The target is the bacterial very short patch repair endonuclease.

Target sequence: MTDNLNPSQRSKTMRAVKQKDSAPEKQVRALCHQLGLRFRLHRKDLPGCPDLVFPKYRICVFVHGCFWHQHPNCTKSKRPQTNMEFWNQKLDRNIARDVEVRERLNELGWRVLTIWECETKQLDVLAALVGRIRRS

Starting minibinder sequence: MTILELIEKIEEKLEEAEREVKKHNRKFLKKKNKGKASKKDVFLFLAVMSVFIYEAKVLIEELKEAAKKENQ

The two are predicted to dock like this:
């Protein structure tokens, strides 16, 4: 008996994978590319491995997952109700690391811009991010 | 930046936006006729236009400030 997925099941699986594969990051990249901005991805030689790096402008951009980086007042950032001590400590450490990374990048002369995954779907927020980069 | 220079930059931004609208319209109609138009394509176009609007607004605020200084 074959385990082949029907088209509907395959489509649902692919949509779930796309959400997990940084669809927000892809949206930011597509817009920047369409507007002719040159950037590098995931520079490991920089603190925090910023998602996009614009060397011409000395700008680093982080596309933060709302849960993992704890977007304030966001439905996607609700903390787990089970194993709360573990999750609270882990998420608080991520928040602290984000602050440290930003400070280190600023000390190295980089401007650091952040956009949350939920904000990549908000045209005004996305446009302000990319517009600030283009005006640099 | 001078008032004239700001006006010229605003004109350039409007021309850039017009070219992008024409380009997107041609691409959108081709994809629609083939049944390939997607929500991602529309969103990307709207995002590009939103960036142009943002940039134009910034230039207009700079122009207003320059005009105030010229009249003082």
């Amino acid at each position: 008996m074959t385990d082949n997925l029907n088209p509907s099941q395959r489509s649902k699986t692919m949509r779930a994978v796309k959400q997990k594969d940084s669809a927000p990051e892809k949206q930011v990249r597509a817009l920047c590319h369409q507007l002719g901005l040159r950037f590098r991805l995931h520079r490991k030689d920089l603190p925090g491995c910023p998602d996009l790096v614009f060397p011409k402008y000395r700008i680093c951009v982080f596309v933060h997952g709302c849960f993992w980086h704890q977007h304030p007042n966001c439905t996607k950032s609700k903390r787990p109700q089970t194993n709360m001590e573990f999750w609270n400590q882990k998420l608080d450490r991520n928040i602290a690391r984000d602050v440290e990374v930003r400070e280190r990048l600023n000390e190295l002369g980089w401007r650091v811009l952040t956009i949350w995954e939920c904000e990549t779907k908000q045209l005004d927020v996305l446009a302000a991010l990319v517009g600030r980069i283009r005006r640099s | 930046m001078t008032i004239l220079e700001l006006i010229e930059k605003i004109e350039e931004k409007l021309e850039e936006a017009e070219r992008e609208v024409k380009k997107h319209n041609r691409k959108f109609l081709k994809k629609k006729n083939k049944g390939k138009a997607s929500k991602k394509d529309v969103f990307l176009f709207l995002a590009v236009m939103s960036v142009f609007i943002y940039e134009a607004k910034v230039l207009i605020e700079e122009l207003k400030e320059a005009a105030k200084k010229e009249n003082q």

All structures and effects on binding described here were predicted by computation, and none was measured.

## Variant 1: I3→A

The swap I3→A left predicted affinity essentially unchanged, so the starting design remained the current lead. Position 3 lay near the beginning of the binder's first helix, where neither isoleucine nor alanine made steady contact with the target. Shortening the side chain therefore removed nothing from the interface.

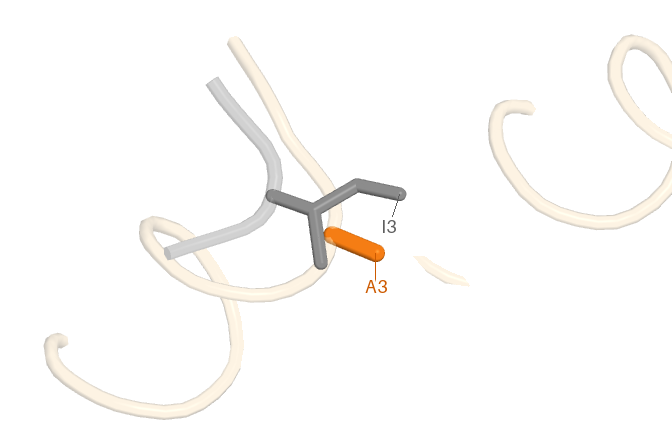
The I3→A swap, with no target residue near enough to draw; in the close-ups the old side chain is gray, the new one orange and target residues blue. Only one of the repeated predictions is pictured each time, with dashes for its possible hydrogen bonds; the text follows the consensus of the predictions, so the two can differ.

## Variant 2: L44→M

With L44→M, the design ranked about level with the current lead, and leucine was kept. On the binder's second helix, both side chains rested against target A30 and L31, so the more flexible methionine appeared to fill the same hydrophobic role. Elsewhere, binder Y54 gained packing against target R132, while binder V51 and E55 lost their packing against target L31 and R134, respectively.

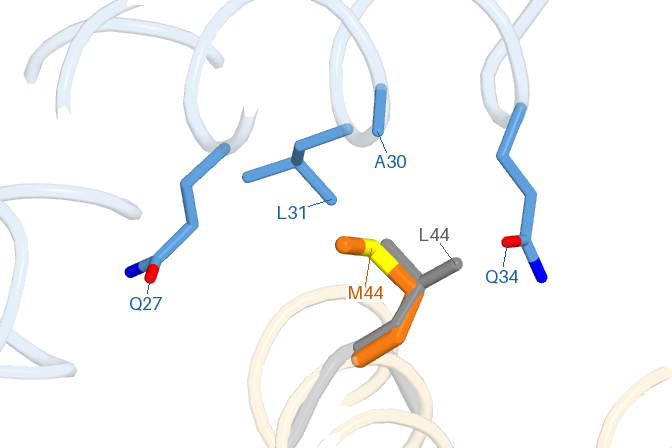
The L44→M swap beside target Q27, A30, L31 and Q34.

## Variant 3: V58→A

V58→A was predicted neither to strengthen nor to weaken binding appreciably, and it was not adopted. Valine on the second helix lay against target R135, and alanine preserved that contact, while binder E55 also came to pack against the arginine. A small nonpolar side chain seemed sufficient here.

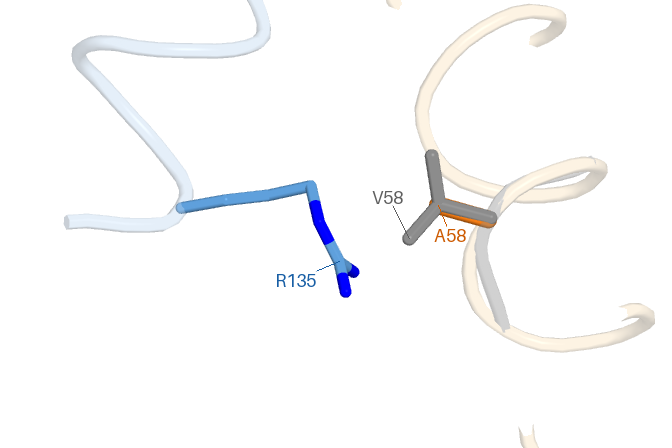
The V58→A swap next to target R135.

## Variant 4: S50→Q/F52→Y/E55→Q

The combination S50→Q/F52→Y/E55→Q ranked worse than the current lead and was discarded. All three swaps lay on the second helix. Binder S50 had only grazed target L123 and A127, whereas glutamine packed against A127. Tyrosine at position 52 retained the phenylalanine's contact with target L35, although it brought a polar hydroxyl toward a hydrophobic neighbor.

At position 55, glutamine still lay against target R134, but a hydrogen bond replaced the glutamate's salt bridge. Losing that charge attraction was a plausible cause of the decline, though the other swaps could have contributed.

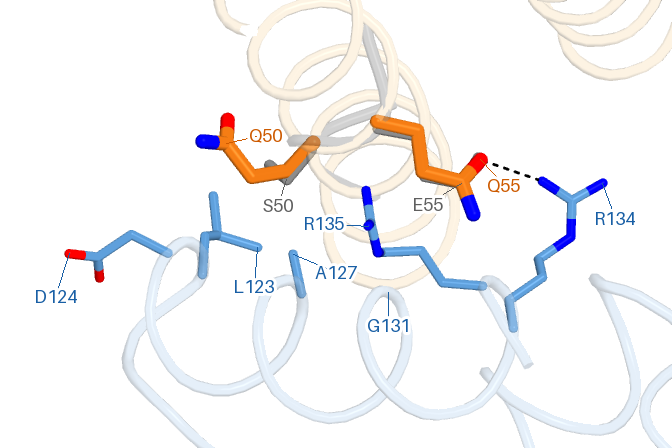
The E55→Q and S50→Q swaps among target L123, D124, A127, G131, R134 and R135.

## Variant 5: S50→W

Predicted affinity held steady with S50→W, and the current lead stayed in place. Where serine had made only glancing contact, the large indole ring packed against target L123, D124 and A127. The site evidently had room for bulk, but the added contact brought no predicted benefit, perhaps because it lay at the rim of the interface.

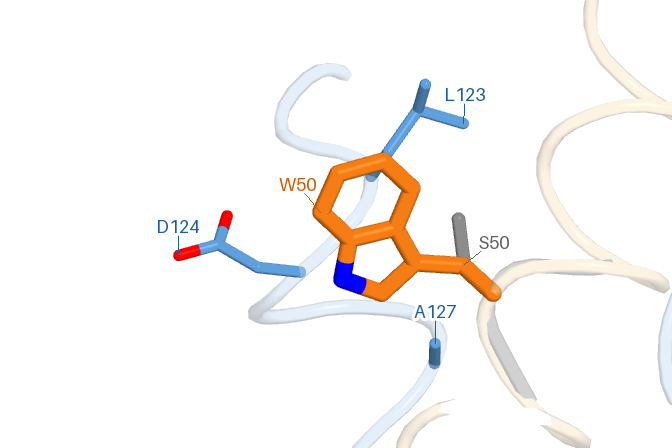
The S50→W swap against target L123, D124 and A127.

## Variant 6: A17→N

A17→N was predicted to boost binding, and this variant became the current lead. Alanine on the first helix had no stable contact with the target, and asparagine only brushed target R134.

More changed around it. Binder H24 and L44 both began to pack against target Q34, while binder V48 lost its contact with that residue and binder E20 lost its hydrogen bond to it. The salt bridge from binder E16 to target R134 also disappeared. The gain may have reflected a small resettling of the helices against the target, but this mixture of gained and lost contacts did not clearly explain it.

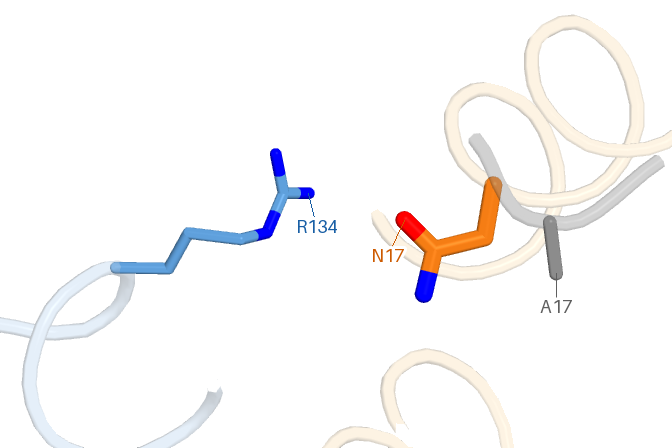
The A17→N swap near target R134, with the old binder superposed on the new pose.

## Variant 7: F43→N/V48→L/S50→M

Introducing F43→N/V48→L/S50→M decreased predicted affinity, so none of these second-helix swaps was carried forward. The ring of binder F43 had covered target K121, L123 and L126, whereas asparagine made only marginal contact with L123. Leucine at position 48 kept the valine's contacts with target L31 and L35 and also reached Q34. Methionine at position 50 lay against target D124, in place of the serine's light contact with L123 and A127.

The most likely cost was the loss of the aromatic ring, since a short polar amide is a poor cover for exposed leucines. That swap was not tested alone, however.

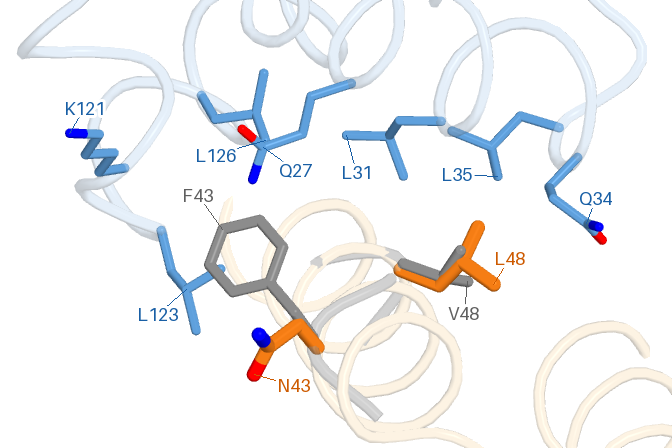
The V48→L and F43→N swaps with target Q27, L31, Q34, L35, K121, L123 and L126.

## Variant 8: K13→L/Y54→F/E55→I

K13→L/Y54→F/E55→I was predicted to weaken binding severely, and the current lead was retained. On the first helix, binder K13 had placed a positive charge close to target R134. Leucine removed that potential repulsion and made no steady contact of its own. On the second helix, phenylalanine at position 54 packed against target A128, G131 and R132, just as tyrosine had.

Isoleucine at position 55 touched target R134 but could not form the glutamate's salt bridge. Binder E16 regained its own salt bridge to that arginine, which did not rescue the design. Together with variant 4, this suggested that the negative charge mattered specifically at position 55, although neither variant isolated it.

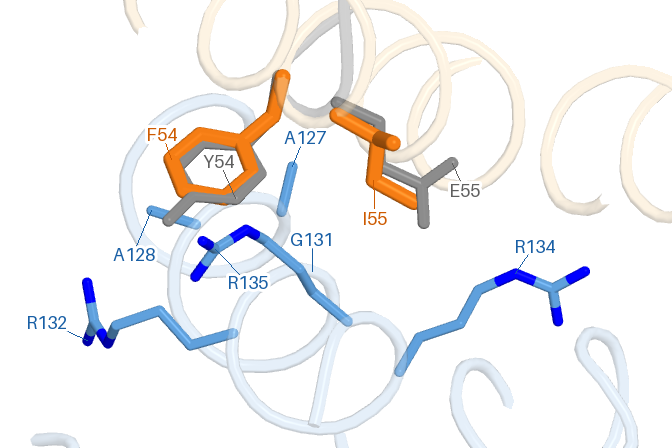
The Y54→F and E55→I swaps facing target A127, A128, G131, R132, R134 and R135.

## Variant 9: K27→I

The K27→I variant ranked much the same as the current lead and did not replace it. Lysine on the first helix had no persistent target contact in that design, and isoleucine only skimmed target Q34. Binder V48 recovered its packing against Q34, but these minor adjustments appeared to count for little.

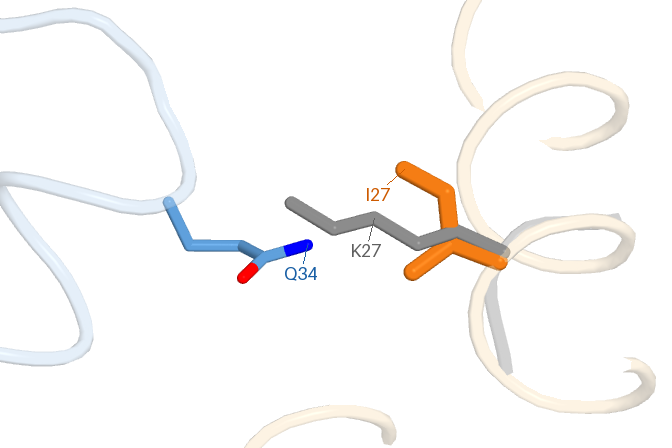
The K27→I swap near target Q34.

## Variant 10: V21→A/V48→I/K57→N

Predicted affinity increased with V21→A/V48→I/K57→N, and all three swaps joined A17→N in the current lead. Neither position 21 on the first helix nor position 57 on the second contacted the target steadily, before or after the change. At position 48, valine had packed against target L31 and L35, while isoleucine packed against L31 and Q34.

Isoleucine keeps the branching of valine and adds one carbon, which may have fitted this surface more closely. Yet it exchanged one contact for another, and the other swaps could have acted indirectly through helix packing or overall charge. The improvement could therefore be assigned only to the set.

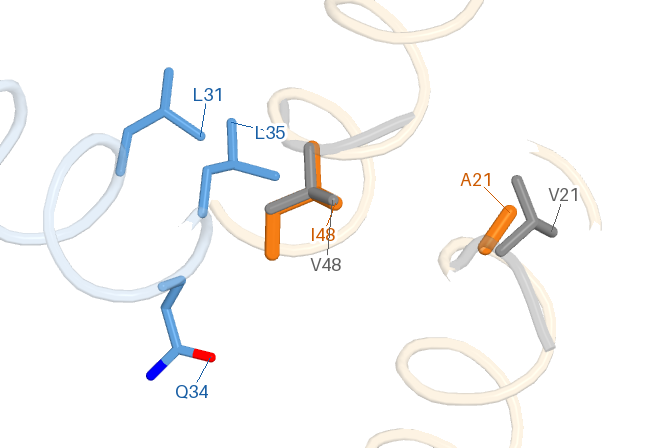
The V48→I and V21→A swaps, shown with target L31, Q34 and L35.

## Variant 11: E55→P

The single swap E55→P ranked far worse than the current lead and was rejected. Glutamate had formed a salt bridge with target R134 and packed against R135. With proline, the complex could not be modelled reliably, so no new contacts could be assigned.

Proline removes the charge, and it also lacks the backbone amide hydrogen needed for regular helical hydrogen bonding. It probably both broke the ion pair and distorted the binder's main contact helix, so the size of the effect could not be attributed to charge alone.

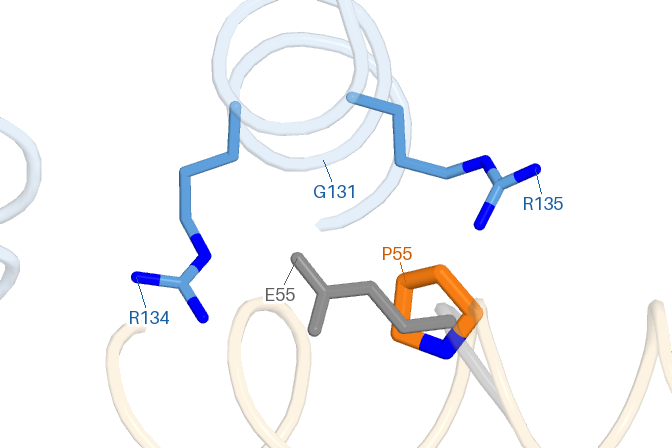
The E55→P swap near target G131, R134 and R135, with the variant superposed on the earlier design's pose.

## Variant 12: L29→M

L29→M had no evident effect on predicted binding and was not kept. Neither side chain at this first-helix position engaged the target steadily, so exchanging one hydrophobic residue for a similar one left the interface with little to respond to.

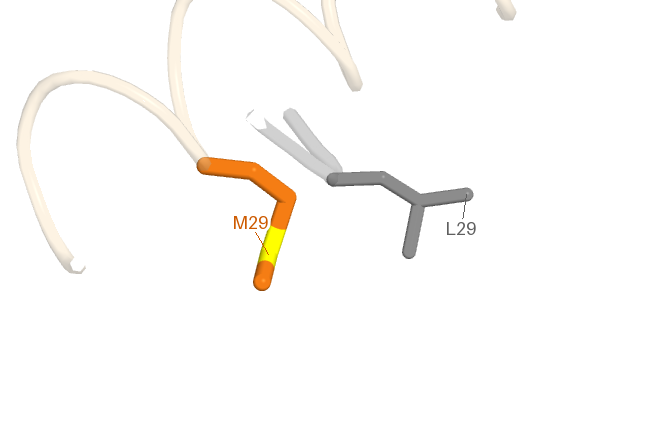
The L29→M swap, with no target residue within drawing range.

## Variant 13: E12→K/L46→M/S50→A

E12→K/L46→M/S50→A ranked on a par with the current lead, which was retained. The charge reversal at position 12 occurred on the first helix, at a site without steady target contact. On the second helix, methionine at position 46 took over the leucine's packing against target L123, and alanine at position 50 touched target L123 and A127 as lightly as serine had. The serine hydroxyl thus appeared dispensable.

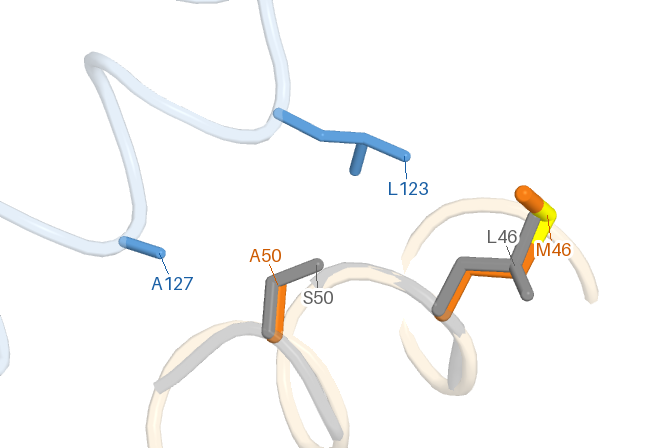
The L46→M and S50→A swaps beside target L123 and A127.

## Variant 14: L46→M

On its own, L46→M again left predicted affinity about where it was, and leucine stayed. Both side chains lay against target L123, suggesting that either could supply the nonpolar surface needed there. The result also made it unlikely that this swap had concealed a sizeable gain or loss in variant 13.

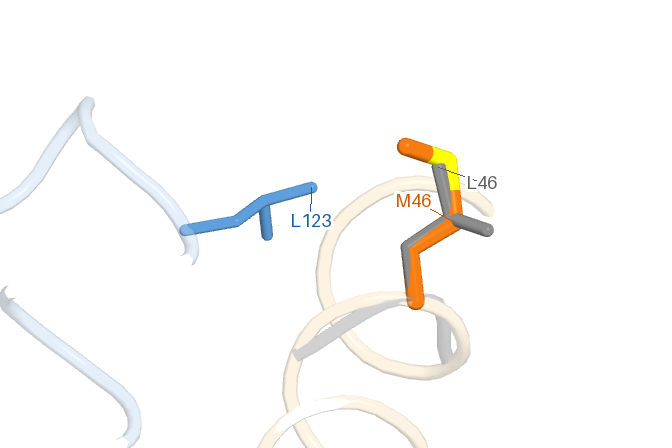
The L46→M swap against target L123.

## Variant 15: K27→Y/S50→M/V51→W

K27→Y/S50→M/V51→W was predicted to diminish binding sharply and was set aside. No dependable bound arrangement emerged, leaving only the old contacts as a guide. In the current lead, binder K27 donated a hydrogen bond to target Q34, and binder S50 lightly touched target L123 and A127. Binder V51 was nestled among target L31, L35, A127 and V130.

Tryptophan was probably too large for the space that valine occupied and may have held the surfaces apart. Positions 27 and 50 had each tolerated other replacements, which supported this reading. It remained an inference, particularly as S50→M had also been present in the lower-ranked variant 7.

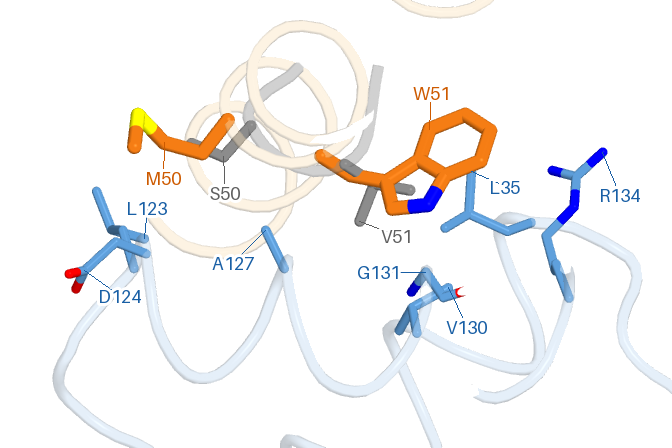
The V51→W and S50→M swaps among target L35, L123, D124, A127, V130, G131 and R134.

## Variant 16: K39→D

Reversing a charge with K39→D made little difference to the ranking, and the current lead was unchanged. Neither lysine nor aspartate at this second-helix position had a lasting contact with the target, which probably explained the indifference to charge.

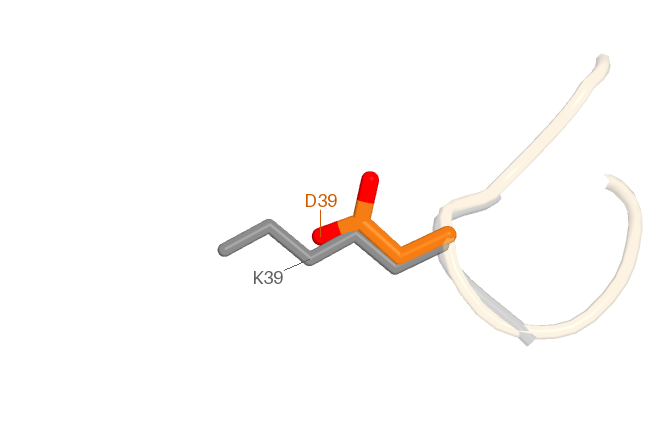
The K39→D swap, with no target residue close enough to show.

## What the predictions favored

The best design overall was variant 10, which carried A17→N/V21→A/V48→I/K57→N. It ranked better than the starting design, and its interface was predicted with confidence.

Final minibinder sequence: MTILELIEKIEEKLEENEREAKKHNRKFLKKKNKGKASKKDVFLFLAIMSVFIYEANVLIEELKEAAKKENQ

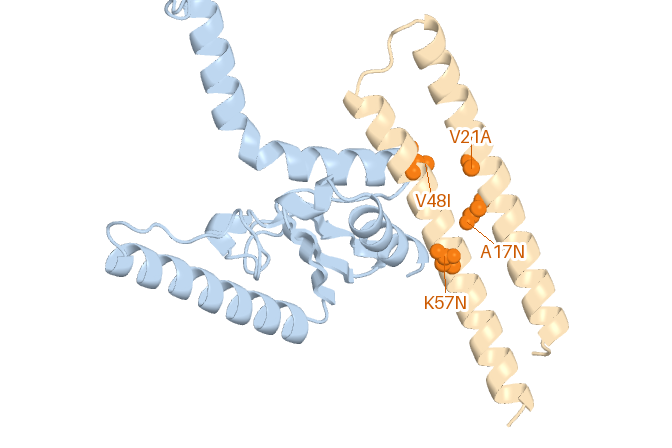
The final complex, with the target in pale blue, the binder in pale orange and side chains that differ from the start as orange spheres.

The predictions favored a hydrophobic face on the binder's second helix, laid against the target's helices. At its center, binder V51 met target L31, L35, A127 and V130, where a compact side chain seemed appropriate. Binder L44, A47, I48 and F52 covered the target surface around L31 and L35. Aromatic rings flanked this core, with binder F43 against target Q27, K121, L123 and L126, and binder Y54 against target A128, G131 and R132. Leucine and methionine served about equally at binder positions 44 and 46, as did valine and alanine at 58, while position 50 accepted serine, alanine or tryptophan.

Beside this face, the target's arginines favored acidic partners. In the final model, binder E55 and E20 paired with target R134, and binder E62 with target R135. On the first helix, N17 was the only swap to increase predicted affinity on its own, and binder H24 and K27 contacted target Q34.

The predictions argued most directly against proline at binder position 55. With less certainty, because those swaps came in combinations, they also disfavored removing the charge of E55, replacing F43 with a small polar residue, or forcing a bulky ring into position 51.